# Side-chain replacements in a minibinder against a VapC family toxin

The target was a type II toxin-antitoxin system VapC family toxin from Propionibacterium freudenreichii.

Target sequence: MSRDKLRVAADACCFLSIITGKDDAQTCVSLLDGAWDGSFQLVESPAILVEVLPRHPCDGGSGKRQTILAMLESKHIEYVDLTNMTARLAADLSTHYSHIHGMDAVHLATAIKGGADFFVTQNIHDFPMGERVQGVEIVTPETAVERLYGEPELPFD

Starting minibinder, 63 residues: MKKKKEFYERLLEKFIERFKKAKDPDEKARIAFKLLVLANILANFDGDDSFVIEADEAIKELQ

Predicted starting complex, target first:
Amino acid sequence: MSRDKLRVAADACCFLSIITGKDDAQTCVSLLDGAWDGSFQLVESPAILVEVLPRHPCDGGSGKRQTILAMLESKHIEYVDLTNMTARLAADLSTHYSHIHGMDAVHLATAIKGGADFFVTQNIHDFPMGERVQGVEIVTPETAVERLYGEPELPFD
Amino acid sequence: MKKKKEFYERLLEKFIERFKKAKDPDEKARIAFKLLVLANILANFDGDDSFVIEADEAIKELQ
């Protein structure tokens, strides 16, 4: 029973960090690099497209837009449909966790429905960091890298 | 510091060359998002987005 890759869901902030070069961008690149290497399966809500694409629509660089599209439309991302059942779960999560709302709840519900082992976020104030929610452990990008690779510092190689 | 910026400048040049040589679209996409991050890191040193423009031009010309 060694055929199961770890499944990792990341919220929009990880992609936005890569796009802006801010916050923990290098760690987020290292994480995404592992999805390309097949080290784990990246699982996402299509809502990521809504959150990320409008931030940089036509702001001067067609190469930047092409890069964002290639990242988000990659075959390495398994998109989990936002069904009525996922939406109900998101609403239930918002009821149970008073700081999880809207798209945050959608992303966590998607992680749960997608069978994610980890949900990766930089929003440490709103999510119950380190807790396991219906089988999904909520972690920072740095912790995710440590769990997946065993080493937290994986710069560009 | 200038040494740290120069390090990232050389990395950017290296990855631009790798992007130009790559044939597999999946590999090109992988290199492209690294170029985006490097360019933005360089822009953060002094607010100069010339490296962002350079990376954008390299990616655009090869697609």
């Amino acid at each position: 029973m060694s055929r199961d890759k770890l499944r990792v869901a990341a919220d929009a902030c990880c992609f936005l960090s890569i796009i802006t070069g801010k916050d923990d961008a290098q760690t987020c690149v290292s994480l995404l690099d592992g999805a390309w290497d097949g080290s784990f399966q990246l699982v996402e809500s299509p809502a990521i497209l809504v959150e990320v694409l409008p931030r940089h629509p036509c702001d001067g660089g067609s190469g930047k837009r092409q890069t964002i599209l290639a990242m988000l439309e990659s075959k390495h991302i398994e998109y989990v449909d936002l069904t009525n059942m996922t939406a109900r779960l998101a609403a239930d999560l918002s009821t149970h966790y008073s700081h999880i709302h809207g798209m945050d709840a959608v992303h966590l519900a998607t992680a749960i429905k997608g069978g994610a082992d980890f949900f990766v976020t930089q929003n440490i104030h709103d999510f119950p960091m380190g807790e396991r929610v219906q089988g999904v452990e909520i972690v920072t990008p740095e912790t995710a890298v440590e769990r997946l690779y065993g080493e937290p510092e994986l710069p560009f190689d | 510091m200038k040494k740290k910026k120069e390090f990232y400048e050389r990395l950017l040049e290296k990855f631009i060359e790798r992007f130009k040589k790559a044939k597999d679209p999946d590999e090109k996409a992988r290199i492209a998002f690294k170029l985006l991050v490097l360019a933005n890191i360089l822009a953060n040193f002094d607010g100069d987005d010339s490296f962002v423009i350079e990376a954008d031009e390299a990616i655009k010309e090869l697609q």

Binder helix 2 lay across the target's helical residues Ile18, Val29, Asp33 and Trp36, near its loop residues His76 and Phe156. Helix 1 reached target Gln26 and Phe156, while helix 3 met the target helix around Gly63.

All structures and outcomes here were computed, and none was confirmed by experiment. Each candidate was made from the best design so far, called the parent sequence, and compared with it.

## 1. D26Q

D26Q, in helix 2, underperformed in silico. Binder Asp26 had hydrogen-bonded to target Trp36 and His76, whereas glutamine could not be placed with confidence. A short, charged side chain may have suited these partners better.

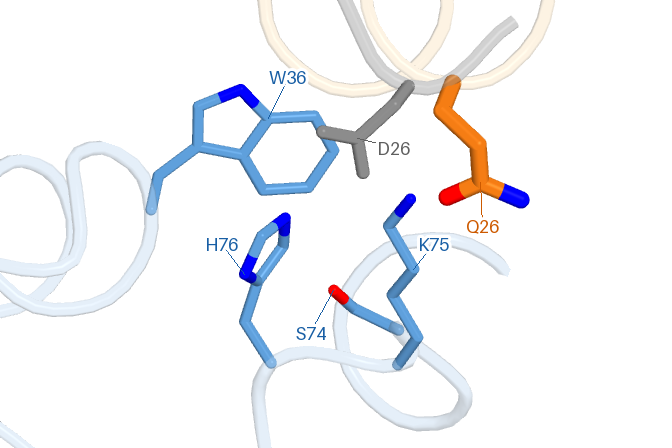
D26Q near target Trp36 and His76, with the old side chain gray, the new one orange and target residues blue. Throughout, dashed lines are the polar contacts of just the one model drawn; the discussion ignores those that don't recur across predictions.

## 2. I59L

With I59L, in helix 3, the modelled interface improved greatly, and this became the parent sequence. Both side chains packed on target Gly63, but binder Leu62 now also rested on target Gln66 and Thr67. Leucine branches farther from the backbone and favors helices, which may have seated helix 3 better.

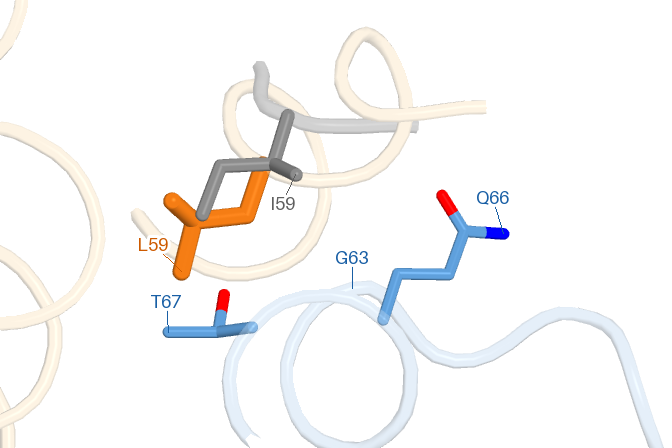
I59L with target Gly63, Gln66 and Thr67.

## 3. A29S

A29S, in helix 2, scored below the parent sequence. Alanine had only grazed target Trp36 and Ala70. Serine hydrogen-bonded to Trp36, but binder Asp26 lost its bonds to that residue, so the new hydroxyl apparently disrupted a better arrangement.

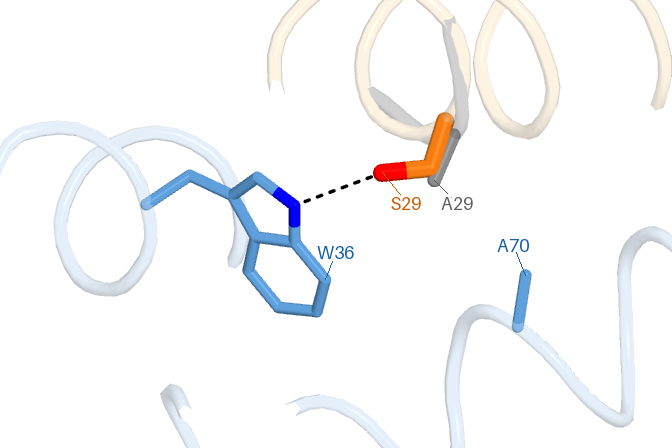
A29S beside target Trp36 and Ala70.

## 4. A29V+F33I

The helix 2 pair A29V+F33I was predicted to bind more tightly and was carried forward. Binder Val29 packed on target Ala70. Binder Ile33 kept phenylalanine's contacts with target Leu32 and Trp36, while exchanging target Val29 for Met71. These branched side chains may have fitted the nonpolar patch better, though neither replacement was tested alone.

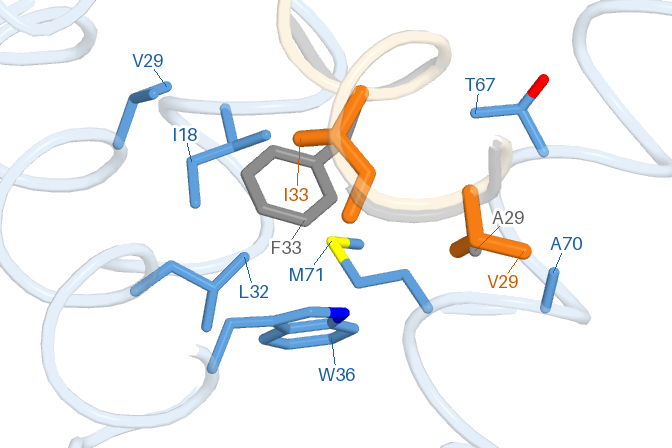
A29V+F33I among target Leu32, Trp36, Ala70 and Met71.

## 5. L11E

L11E, in helix 1, scored level with the parent sequence, which was retained. Glutamate gave up most of leucine's packing on target Phe156. Possibly in compensation, binder Phe7 reached that ring and binder Lys3 formed a salt bridge with target Asp157.

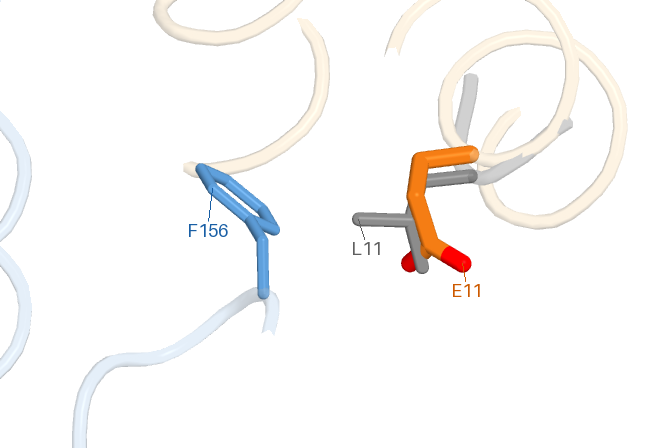
L11E next to target Phe156.

## 6. F7Y

F7Y, in helix 1, made no appreciable difference in silico and was not kept. Phenylalanine had no stable target contact, and tyrosine merely brushed target Leu154 and Asp157, suggesting a peripheral position.

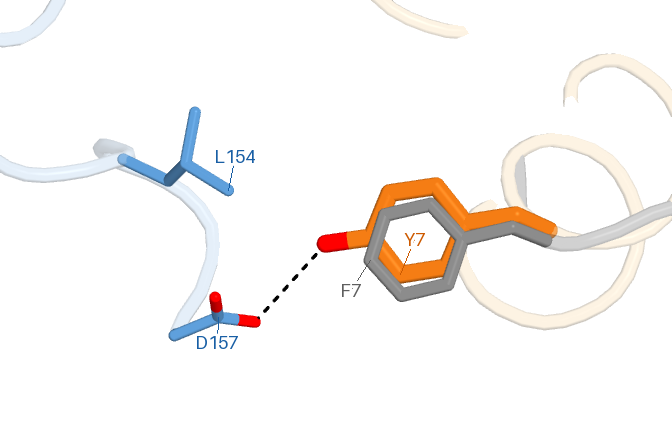
F7Y near target Leu154 and Asp157.

## 7. V29I+A32I

With V29I+A32I, in helix 2, the modelled interface deteriorated sharply. Binder Val29 had packed on target Ala70, and binder Ala32 had just reached target Thr67. Neither isoleucine had a reliable placement. Crowding was plausible, but this pair could not show which replacement was responsible.

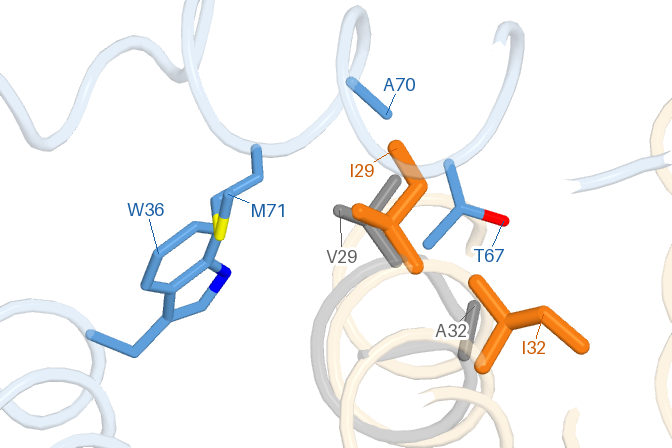
V29I+A32I with target Trp36, Thr67, Ala70 and Met71.

## 8. L62F

L62F, in helix 3, was predicted to bind more weakly. Leucine had packed on target Gln66 and Thr67, whereas phenylalanine met Thr67 and Ala70. Binder Asp26 also lost its backbone hydrogen bond to target Trp36, hinting that the ring had shifted the binder.

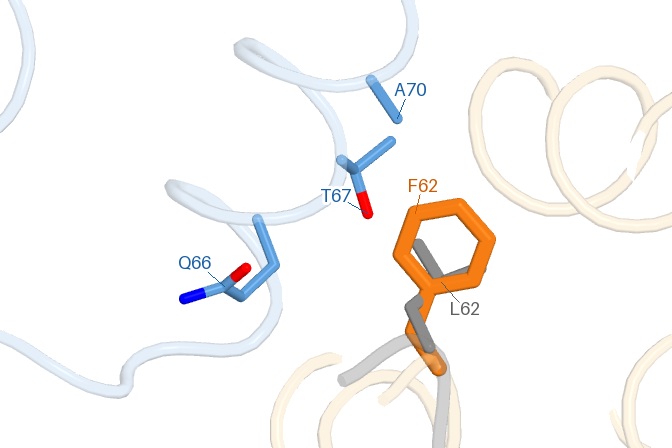
L62F beside target Gln66, Thr67 and Ala70.

## 9. L62Y

At the same position, L62Y scored far below the parent sequence. Tyrosine left target Gln66 and Thr67 and packed only on Ala70. Binder Asp26 again lost its backbone bond, and binder Ile33 came off target Trp36. The longer ring seemed to disturb the fit further.

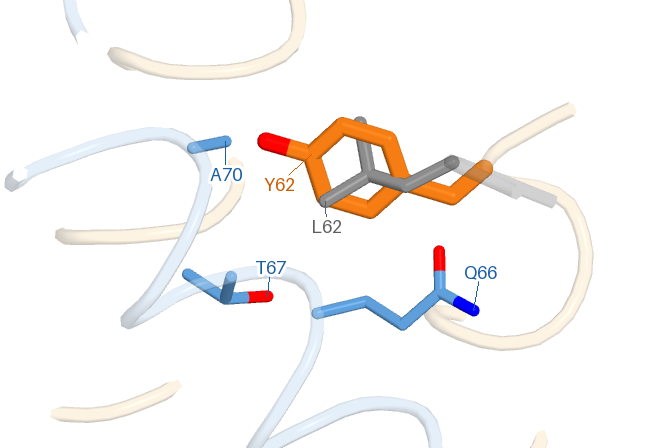
L62Y beside target Gln66, Thr67 and Ala70.

## 10. L62S

L62S underperformed in silico. Serine made no lasting target contact, leaving nothing in place of leucine's packing on target Gln66 and Thr67. Together with the aromatic variants, this suggested a need for a medium-sized aliphatic side chain.

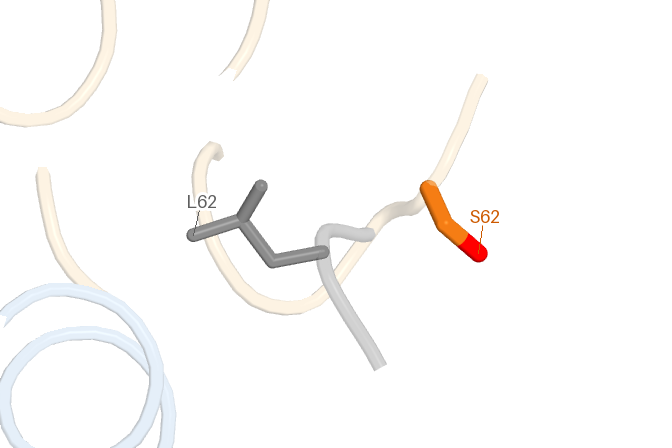
L62S, with the old binder laid onto the new pose and no target residue close enough to draw.

## 11. A32V

A32V, in helix 2, was predicted to bind much more weakly. Alanine had lightly touched target Thr67, and valine yielded no dependable pose. There was probably little spare room here, so enlarging position 32 might alone have explained candidate 7.

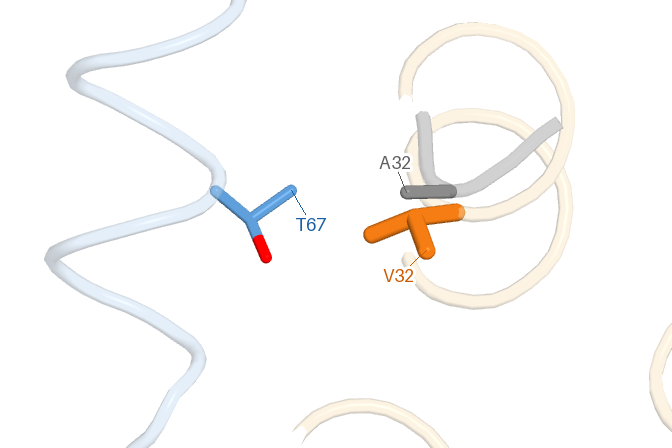
A32V next to target Thr67.

## 12. Y8L+L36Y

Y8L+L36Y, spanning helices 1 and 2, scored below the parent sequence. Binder Leu8 lost tyrosine's hydrogen bond and packing with target Gln26 and only skimmed target Phe156. Binder Tyr36 kept leucine's packing on target Ile19, Lys64 and Thr67, adding Ile68 and a hydrogen bond to the Ile19 backbone. The losses may have outweighed these gains, but the replacements were not separated.

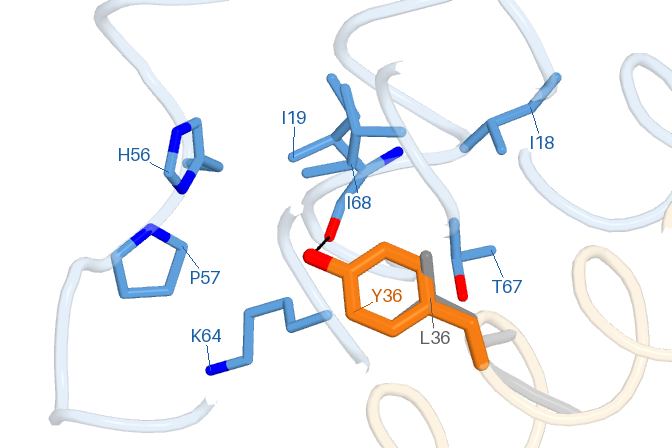
L36Y with target Ile19, Lys64, Thr67 and Ile68.

## 13. V37T

V37T, in helix 2, outperformed the parent sequence in silico and took its place. Threonine preserved valine's packing on target Val29 and Phe156, and hydrogen-bonded to the backbone of target Ile18, where valine had only packed. Binder Ile41 also moved from target Gln26 to Gly21 and Phe156. The hydroxyl probably satisfied a backbone group without adding bulk.

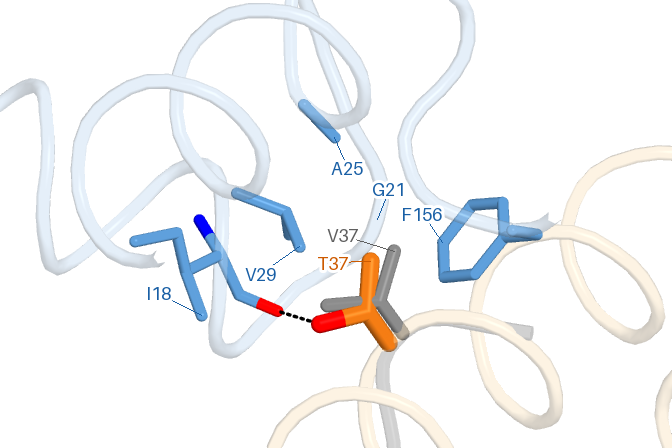
V37T among target Ile18, Val29 and Phe156.

## 14. L38S+L62S

The modelled interface deteriorated with L38S+L62S, in helices 2 and 3. Binder Leu38 had packed on target Phe156, and binder Leu62 on target Gln66 and Thr67. Neither serine held a contact. Since L62S had already underperformed alone, the cost of L38S remained uncertain.

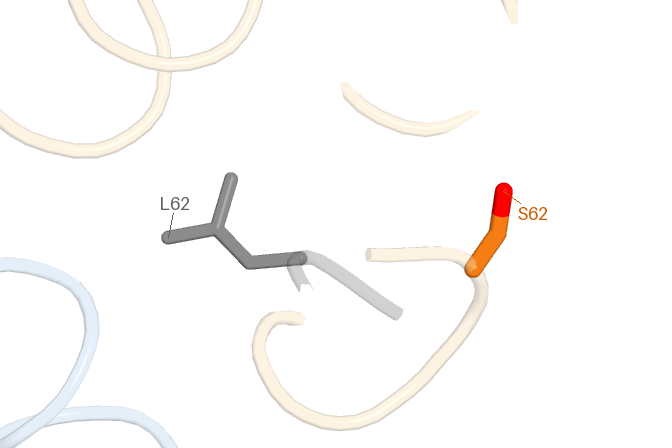
L62S, with the old binder overlaid on the new pose and no target residue near enough to show.

## 15. Q63N

Q63N, at the binder's C-terminus, left predicted binding about the same and was set aside. The shorter asparagine lost glutamine's packing on target Gln66, which apparently mattered little.

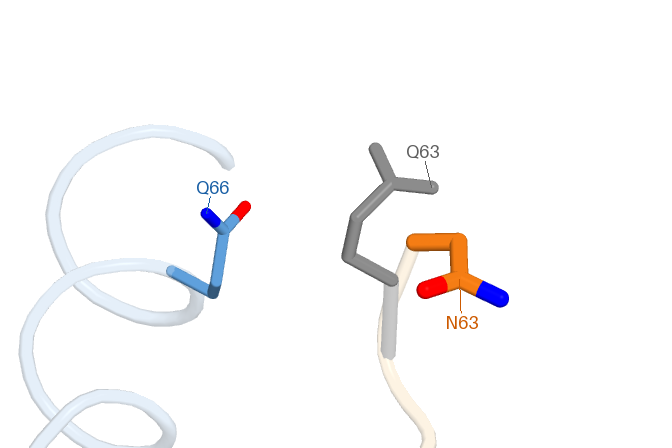
Q63N near target Gln66.

## 16. L59N

L59N, in helix 3, was predicted to bind more weakly. Asparagine still packed on target Gly63 and added a hydrogen bond to target Thr67, while binder Lys34 lost its bond to the target Pro155 backbone. Asparagine's polarity and poorer helix preference may have cost more than the new bond supplied.

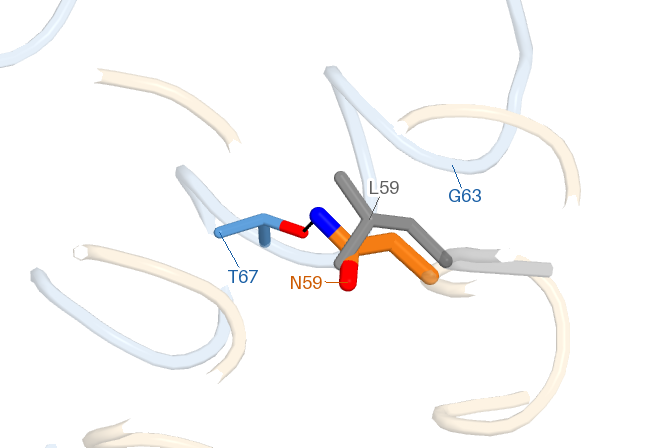
L59N with target Gly63 and Thr67.

## 17. K34Y

K34Y, in helix 2, scored about even with the parent sequence and was not adopted. Tyrosine kept lysine's packing on target Val29 and Phe156 but lost the bond to target Pro155. The salt bridge with target Asp33 became a hydrogen bond plus packing, so positive charge seemed dispensable here.

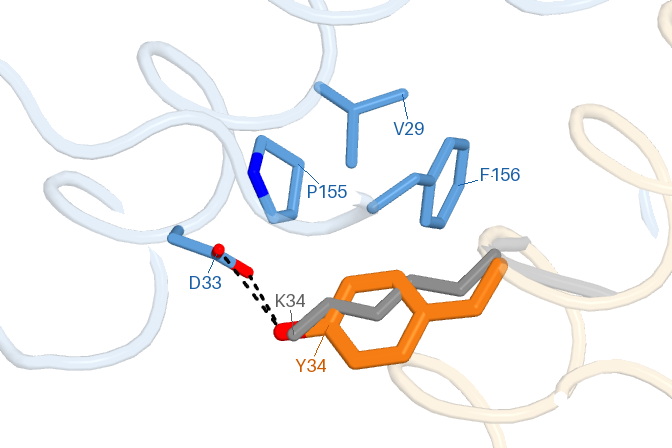
K34Y among target Val29, Asp33, Pro155 and Phe156.

## 18. N40A

After N40A, in helix 2, the modelled interface was essentially no better or worse, and the parent sequence stayed. Alanine still packed on target Thr20 but lacked asparagine's hydrogen bond to the target Ile19 backbone. Renewed packing of binder Leu36 on Ile19 may have offset the loss.

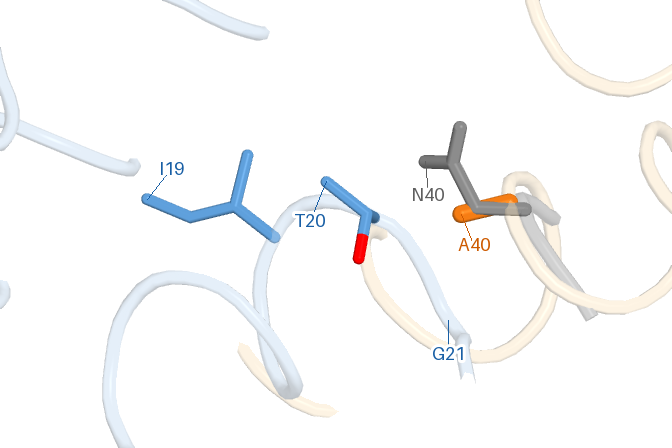
N40A beside target Ile19, Thr20 and Gly21.

## 19. T37I

T37I, in helix 2, underperformed severely in silico. Isoleucine packed on target Ile18, Val29 and Phe156 but could not make threonine's hydrogen bond to the Ile18 backbone. Binder Ile41 and Asn44 also lost contacts with target Gly21 and Thr20, respectively. Valine had lacked the bond too, so extra bulk probably contributed.

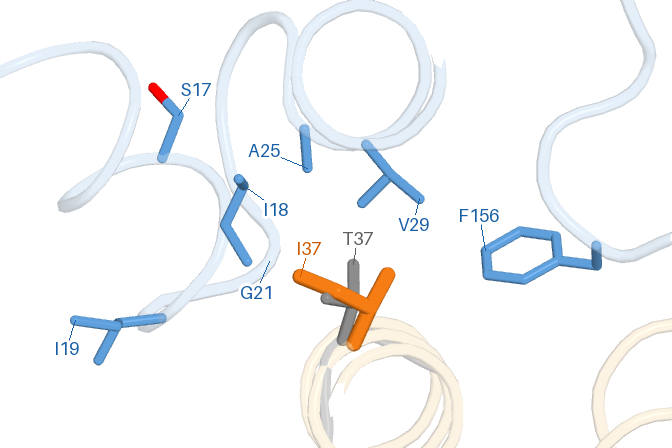
T37I among target Ile18, Gly21, Val29 and Phe156.

## The resulting design

Candidate 13 was the best overall, carrying A29V+F33I+V37T+I59L. It scored far above the starting design and had a confidently predicted interface.

Final sequence: MKKKKEFYERLLEKFIERFKKAKDPDEKVRIAIKLLTLANILANFDGDDSFVIEADEALKELQ

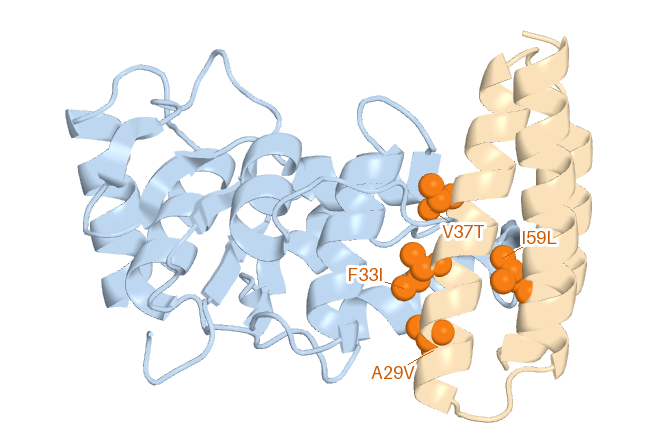
The whole final complex, with the target pale blue, the binder pale orange and side chains that differ from the start as orange spheres.

## What the predictions favored

Helix 2 carried most of the interface. The predictions favored aspartate at binder position 26 for target Trp36 and His76, and the valine and isoleucine pair at 29 and 33 for the nonpolar patch from target Leu32 and Trp36 to Ala70 and Met71. Position 32 did best as a small alanine, and position 37 as threonine, combining compact packing with a hydrogen bond to the target Ile18 backbone. Helix 3 did best with leucines at 59 and 62, against target Gly63, Gln66 and Thr67.

Binder Arg30's salt bridges with target Asp33 and Asp37 were present in both the starting and final designs but went untested. Positions 7, 11, 34, 40 and 63 each tolerated the replacement tried.

The predictions argued against glutamine at binder position 26, added bulk at 32 or 37, aromatic rings at 62, and small polar side chains at 29, 59 or 62. A new hydrogen bond was favored where the side chain also kept its size and most of its packing, but was no guarantee of tighter predicted binding.